# Reading a nanobody interface on a MoaD/ThiS family protein

The surface this nanobody covers is made mostly of loops, with a few strand residues between them, and runs out to the target's glycine-tipped tail. It mixes hydrophobic side chains with polar ones and exposed backbone. The target is a MoaD/ThiS family protein from a Deltaproteobacteria bacterium.

Target sequence: MARVRVKLAGMIERRMVNQVYEEELEKELRLKELFERLDKKGGRSKRYFKQMLKLPIQPVLLINGEQSDLPEALEKVVKDGDEIALLMPMAGG

Starting nanobody: QVQLQESGGGLVQPGGSLRLSCAASGLTASILFTSWYRQAPGKERELVATTKHRNGGTQYADSVKGRFTISRDNAKNTVSLQMNSLKPEDTAVYYCNLLVLYGNDVYLYWGQGTQVTVSS

Here is the predicted structure of the unmutated complex.
Amino acid sequence: MARVRVKLAGMIERRMVNQVYEEELEKELRLKELFERLDKKGGRSKRYFKQMLKLPIQPVLLINGEQSDLPEALEKVVKDGDEIALLMPMAGG
Amino acid sequence: QVQLQESGGGLVQPGGSLRLSCAASGLTASILFTSWYRQAPGKERELVATTKHRNGGTQYADSVKGRFTISRDNAKNTVSLQMNSLKPEDTAVYYCNLLVLYGNDVYLYWGQGTQVTVSS
């Protein structure tokens, strides 16, 4: 069982989003599958990961504090203790 | 410690152009995004343009698309905003902003702002 933390922060379509997820995974998931799982929990209007990954400017992905390139990193297997951040520019003011 | 200095603001007639620059000093960490924001009197600060440092990419507010261009000069460690076809509604204080990765944390840095006034 893997315990993972995901942070999502920044502007998505004129809204500031700042979300932290803590998940326990019973099986191996790729990062893309983890993001899809988190979007399903948020419902249709809160599909932040899908929305953020479709923007013309790609977000910054940090895995354990190090930048990883998108889209390639979406295929990485999530490991126990991983800290993942998906970042966009913050709102002004 | 990181310091940002904007320059290039001023008074210009409608239809004119200005080029803003943002110079960063004291930077020992990775820049993730460099952005330009603006704040007009009585309004909230709004995002105008953003560039991503690693693997590029730009994004603009709808109100400035086609008129403003963000660019980087890595040799001079500066980011610029070329503003063409200026309108009175572009009048605002313009701020440079960096999102920076330092260790395992991200930090925001703001410049002091430069005034842009578009008036006859």

Every structure and outcome here comes from computer prediction, and none has been tested in the lab. Residues are numbered sequentially along each chain, without an antibody numbering scheme. Each mutant is built on the best design so far, called the reference, and compared with it. All substitutions are in the binder.

## 1. Lys52→Leu

Lys52, in CDR2, lies against the target's Ile57 and Val60 and hydrogen bonds to the backbone of Pro59. With leucine there, computed binding goes down sharply, and no reliable pose emerges. Leucine keeps the hydrophobic character but cannot donate a side-chain hydrogen bond, which may be the problem.

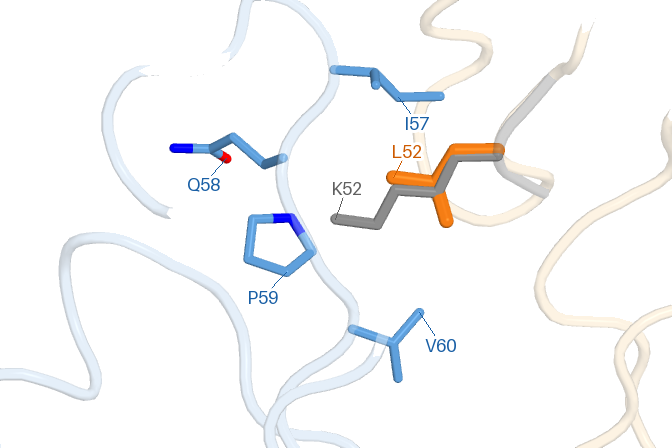
Lys52→Leu beside target Ile57, Gln58, Pro59 and Val60, with the old side chain gray, the new one orange and the target's residues blue. Throughout, dashed lines are the polar contacts of just the one model drawn; the description keeps to bonds found in a majority of the models.

## 2. Thr50→Asn

Thr50, also in CDR2, rests on the target's Pro89. The mutant ranks far lower and cannot be placed with confidence. Asparagine trades a methyl group for a polar amide, probably a poor partner for a proline ring.

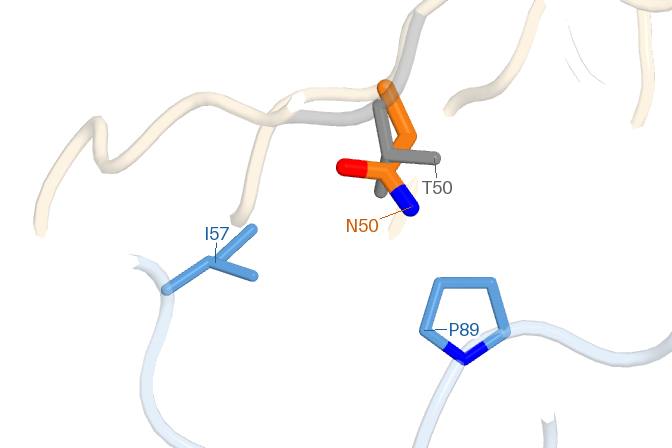
Thr50→Asn with target Ile57 and Pro89.

## 3. Lys52→Ile

Isoleucine now replaces the lysine that reaches across target Ile57 and Val60 to the Pro59 backbone. This is predicted to be strongly deleterious, and the binding mode becomes uncertain. As with leucine, hydrocarbon alone seems insufficient here.

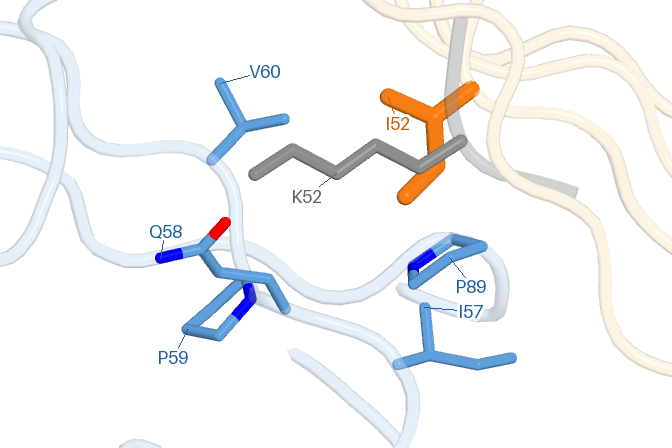
Lys52→Ile near target Ile57, Gln58, Pro59, Val60 and Pro89.

## 4. Leu99→Lys

Leu99, in CDR3, only grazes the target's Met88 and Met90. Computed binding drops steeply with lysine, leaving no dependable pose. A charge may be costly beside these methionines, even at a position that makes so little contact.

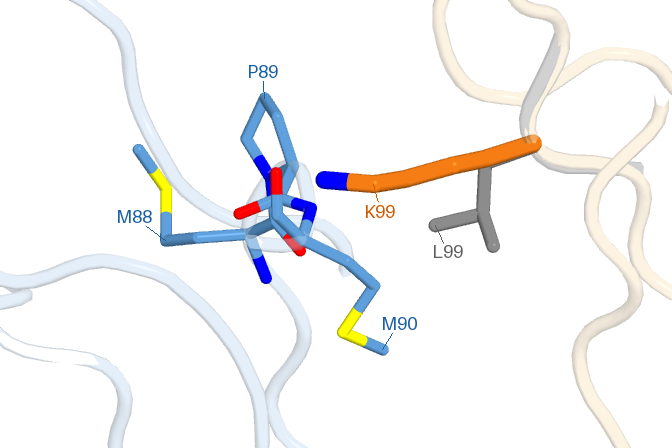
Leu99→Lys facing target Met88, Pro89 and Met90.

## 5. Lys52→Arg

Arginine takes the place of Lys52, the contact for target Ile57, Val60 and the Pro59 backbone. The mutant ranks higher and becomes the reference.

Arg52 keeps those contacts, leans on Gln58 and hydrogen bonds to its backbone too. Its longer reach and broad guanidinium group probably suit a loop with exposed carbonyls. Elsewhere, binder Asn55 gains a hydrogen bond to target Gln58. Along the target's tail, Leu108 picks up Gly92 and Trp110 picks up Ala91, while Tyr37 and Arg45 let go of Gly92.

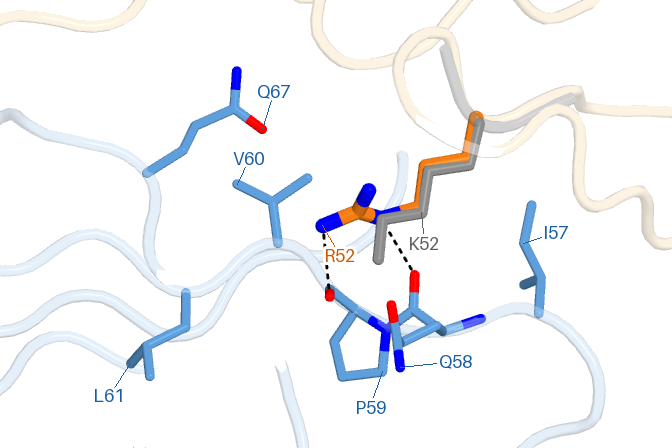
Lys52→Arg with the target stretch from Ile57 to Leu61, plus Gln67.

## 6. Leu99→Val + Leu108→Asp

Both CDR3 leucines touch the target's Met90 in the reference, and Leu108 also meets Gly92. Together, the substitutions are predicted to be strongly deleterious, and no convincing pose remains. Both remove hydrophobic bulk near the tail, but this mutant cannot separate their effects.

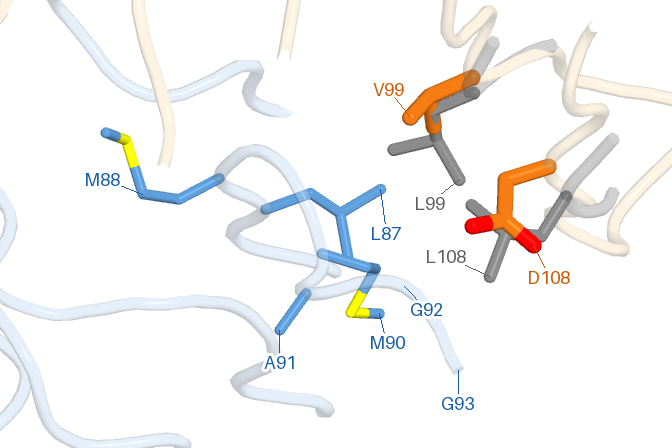
Leu99→Val + Leu108→Asp near target Leu87, Met88 and Met90 through Gly93.

## 7. Phe33→Tyr

Phe33, in CDR1, sits among the target's Ile57, Val60, Met88 and Pro89. Adding a hydroxyl sends computed binding far down and leaves the pose unresolved. The hydrophobic patch may offer neither room nor a partner for that polar group.

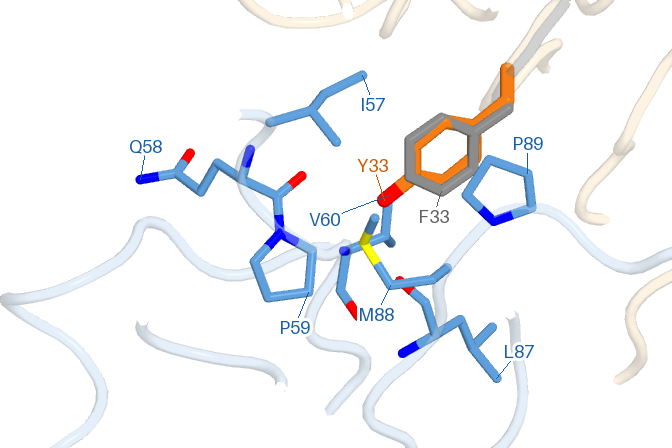
Phe33→Tyr amid target Ile57 through Val60 and Leu87 through Pro89.

## 8. Leu32→Asp + Leu108→Met

Leu32, in CDR1, contacts the target's Val60 and Gln67, while Leu108 covers Met90 and Gly92. The pair ranks far lower, without a trustworthy pose. A carboxylate against Val60 is the more obvious chemical mismatch, though neither substitution is tested alone.

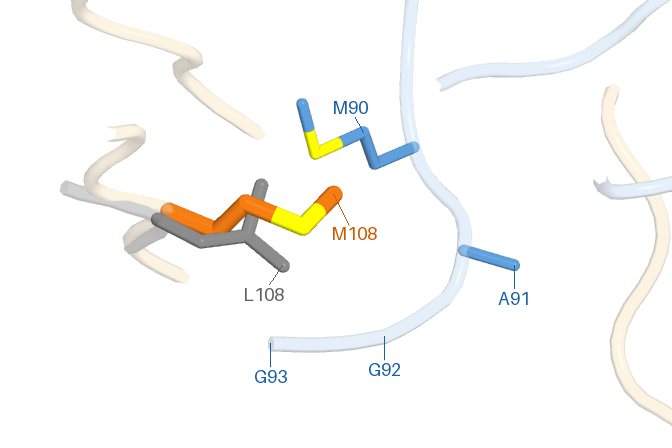
The Leu108→Met substitution beside target Met90, Ala91, Gly92 and Gly93.

## 9. Asn55→Asp

The binder's Asn55, in CDR2, hydrogen bonds to the target's Gln58. Swapping its amide for an acid is predicted to be highly deleterious. Asp55 finds no lasting contact, Arg52 loses target Val60, and Leu108 loses Gly92. Aspartate lacks the amide's hydrogen bond donor and may also be repelled by target Asp69, which Asn55 reaches in the starting design.

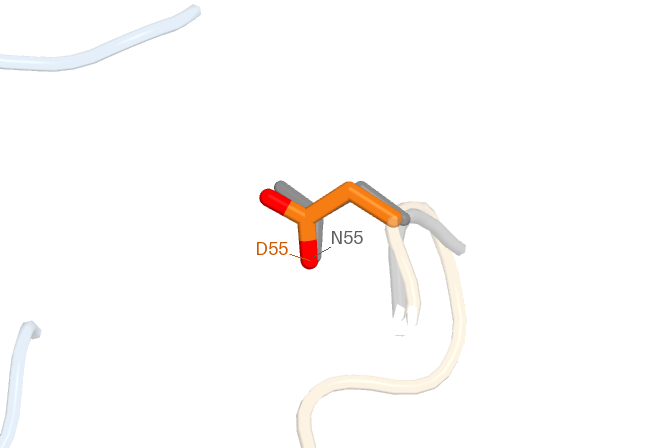
Asn55→Asp, with no target residue near enough to be drawn.

## 10. Asn104→Gly + Leu108→Asp

In CDR3, Asn104 lies against the target's Gly65, and Leu108 against Met90 and Gly92. Computed binding goes up, and both substitutions are carried forward.

Gly104 just brushes Gly65, and Asp108 has no persistent target contact. Tyr37 regains target Gly92, but Arg52 stops packing against Gln58, Leu99 leaves Met90 and Trp110 leaves Ala91. These contacts do not explain the gain, and neither substitution can take the credit alone. Since Asp108 is tolerated here, suspicion in mutant 6 shifts toward Val99, although Gly104 could be compensating.

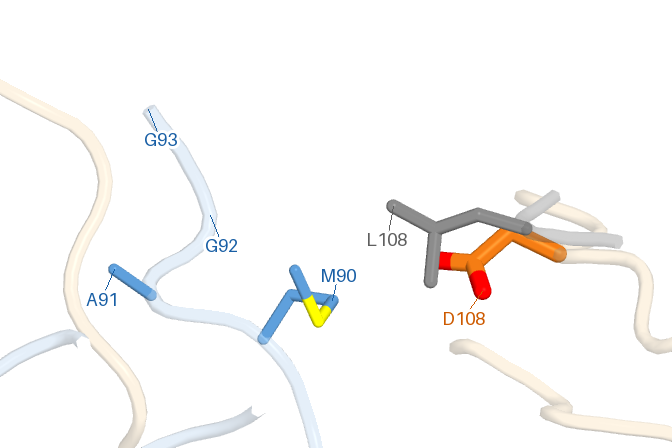
The Leu108→Asp substitution alongside target Met90 through Gly93.

## 11. Gln59→Tyr

The binder's Gln59, in CDR2, rests against the target's Ile57. With tyrosine, the design ranks lower. Tyr59 still touches Ile57, Arg52 packs against Gln58 again, and Val106 reaches target Leu87. However, a salt bridge from binder Asp62 to target Arg14 disappears, which may outweigh the added packing.

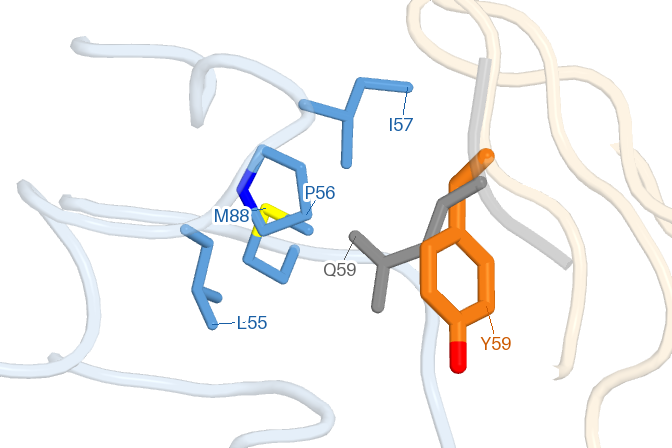
Gln59→Tyr near target Leu55, Pro56, Ile57 and Met88.

## 12. Arg52→Ser

In the current reference, Arg52 spans the target's Ile57 and Val60 and hydrogen bonds to Gln67 and the Gln58 backbone. Computed binding falls a long way with serine, which retains only the Ile57 contact. Taken with leucine and isoleucine, this suggests the position needs both length and a hydrogen-bonding, positive tip.

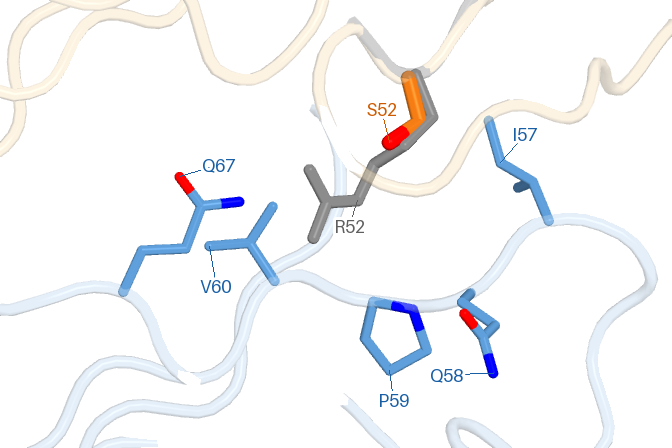
Arg52→Ser with target Ile57 through Val60 and Gln67.

## 13. Gly57→Asn

The binder's Gly57, in CDR2, makes only glancing contact with the target's Ile57. Asparagine is predicted to be deleterious. It does settle against Ile57, and Trp110 picks up target Gly92, but the bridge from binder Asp62 to target Arg14 is lost again. A side chain here may nudge CDR2 out of its preferred position.

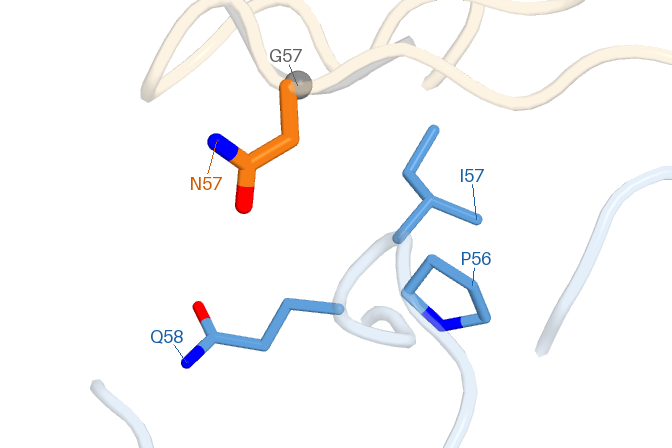
Binder Gly57→Asn next to target Pro56, Ile57 and Gln58.

## 14. Arg54→Leu

Arg54, in CDR2, lies along the target's Gln67 and forms a salt bridge with Asp69. The leucine mutant ranks lower. Leu54 hardly reaches Gln67 and cannot pair with the acid, so the lost charge interaction is a likely cause.

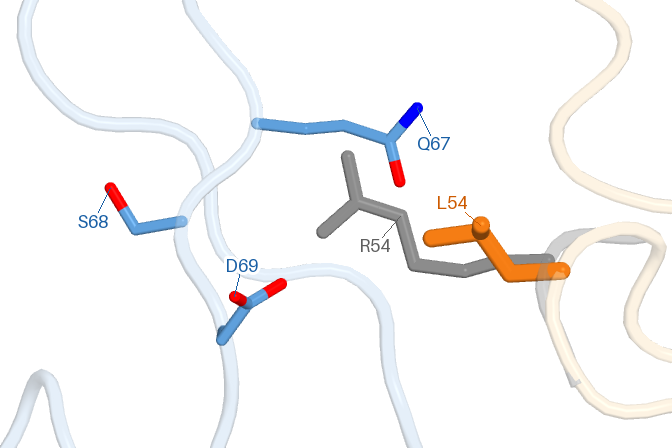
Arg54→Leu opposite target Gln67, Ser68 and Asp69.

## 15. Phe33→Leu + Gln59→Asp

Both binder residues touch the target's Ile57, and Phe33 also contacts Val60, Met88 and Pro89. Computed binding goes down heavily, and no pose is well supported. Leucine may underfill the ring's space, and aspartate may sit badly against Ile57. Either or both could be responsible.

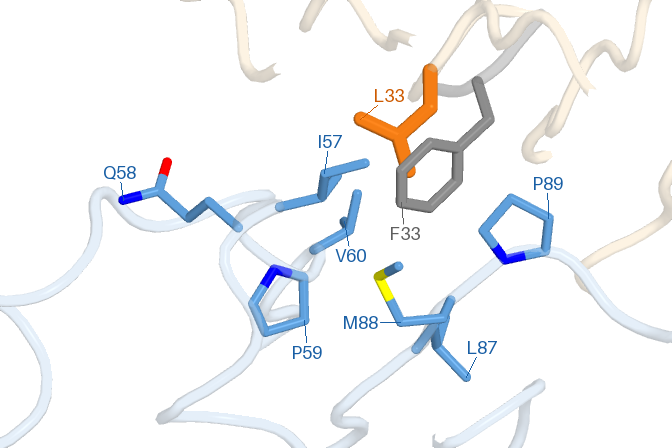
The Phe33→Leu substitution among target Ile57 through Val60 and Leu87 through Pro89.

## 16. Phe33→Asn

This time a small amide replaces the ring nestled among target Ile57, Val60, Met88 and Pro89. The mutant ranks far lower. The nanobody adopts a different pose, in which Asn33 hydrogen bonds to target Gln67. Along with the tyrosine result, this suggests that a wholly nonpolar ring helps hold the original arrangement.

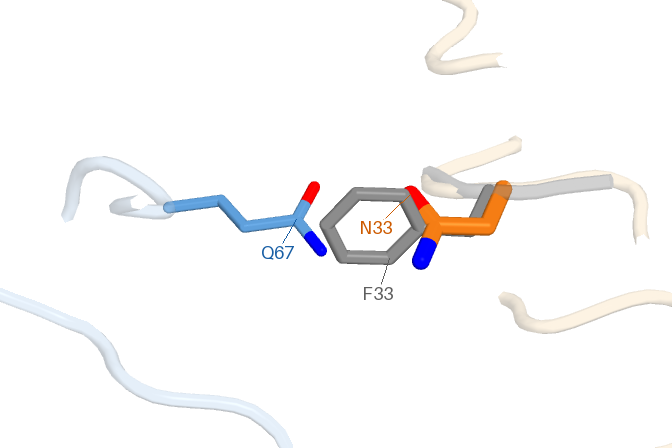
Phe33→Asn with target Gln67.

## 17. Leu99→Met

In the current reference, Leu99 has no consistent contact with the target. Methionine is predicted to be beneficial, and this mutant becomes the reference. Met99 lightly touches target Met88 and Pro89. A flexible, uncharged chain may reach this hydrophobic edge better than leucine or valine, without lysine's charge, though such faint contacts are only a partial explanation.

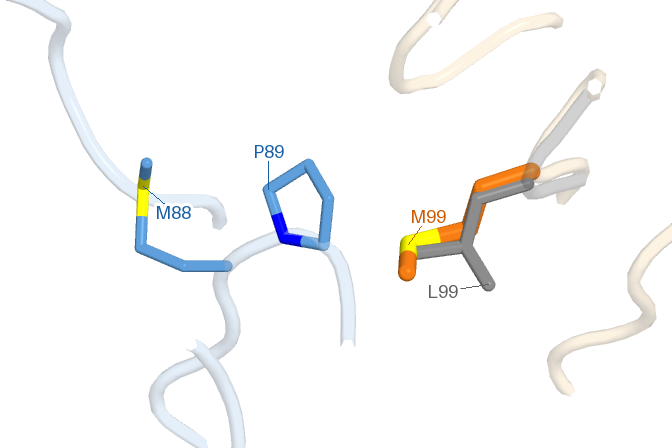
Leu99→Met beside target Met88 and Pro89.

## 18. Leu32→Val

Leu32 bridges the target's Val60 and Gln67. Shortening it to valine takes computed binding far down. Val32 keeps Val60 but misses Gln67. Binder Arg45 gains a backbone-to-backbone hydrogen bond with target Gly92, and Arg52 adds packing against Gln58 and a bond to the Pro59 backbone. These gains apparently cannot make up for leucine's reach.

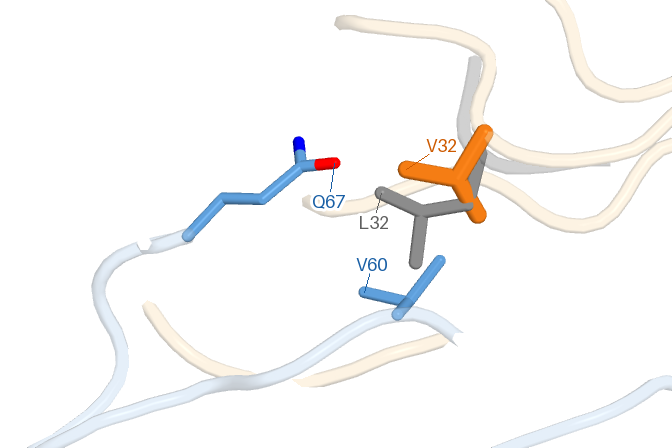
Leu32→Val with target Val60 and Gln67.

## What this target wants

The best design overall is mutant 17, carrying Lys52→Arg + Leu99→Met + Asn104→Gly + Leu108→Asp. It ranks far higher than the start, and its interface is predicted with confidence.

Final nanobody: QVQLQESGGGLVQPGGSLRLSCAASGLTASILFTSWYRQAPGKERELVATTRHRNGGTQYADSVKGRFTISRDNAKNTVSLQMNSLKPEDTAVYYCNLMVLYGGDVYDYWGQGTQVTVSS

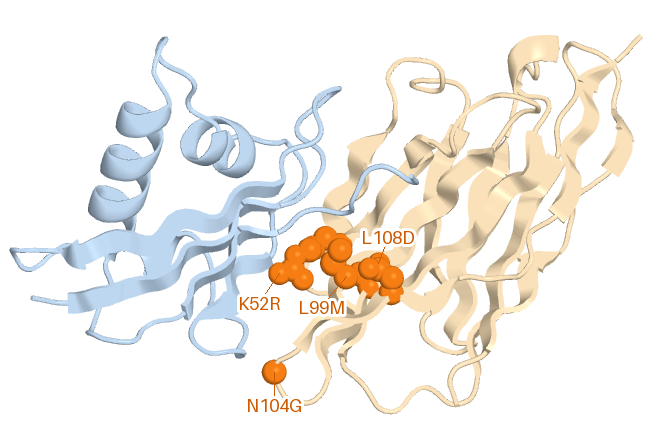
The final complex, with the target pale blue, the binder pale orange and the side chains that differ from the start as orange spheres.

The predictions favor close, nonpolar packing over the target's Ile57, Pro59, Val60, Met88 and Pro89. Binder Phe33 covers this patch, flanked by Thr50 on Ile57 and Pro89 and by Leu32 on Val60 and Gln67. Methionine is the preferred residue among those tried at binder position 99, on the patch's edge.

Around it, the predictions favor long, positive side chains and amides in CDR2. Arg52 bonds to the target's Gln58 backbone and Gln67, Arg54 pairs with Asp69, and Asn55 bonds to Gln58. Binder Gln59 and Gly57 both fare better than the larger replacements tried. Further out, binder Tyr37 bonds to the target's Met90 backbone and joins Arg45 against Gly92, while Leu101 meets target Leu62. None of those three is varied, and Gly104 and Asp108 are supported only as a pair.

In the binder, the predictions argue against added polarity at 33 or 50, a shorter side chain at 32, lysine at 99, an acid at 55, and shorter, uncharged residues at 52 or 54. Extra contacts alone are a poor guide, since several mutants gain them and still rank lower.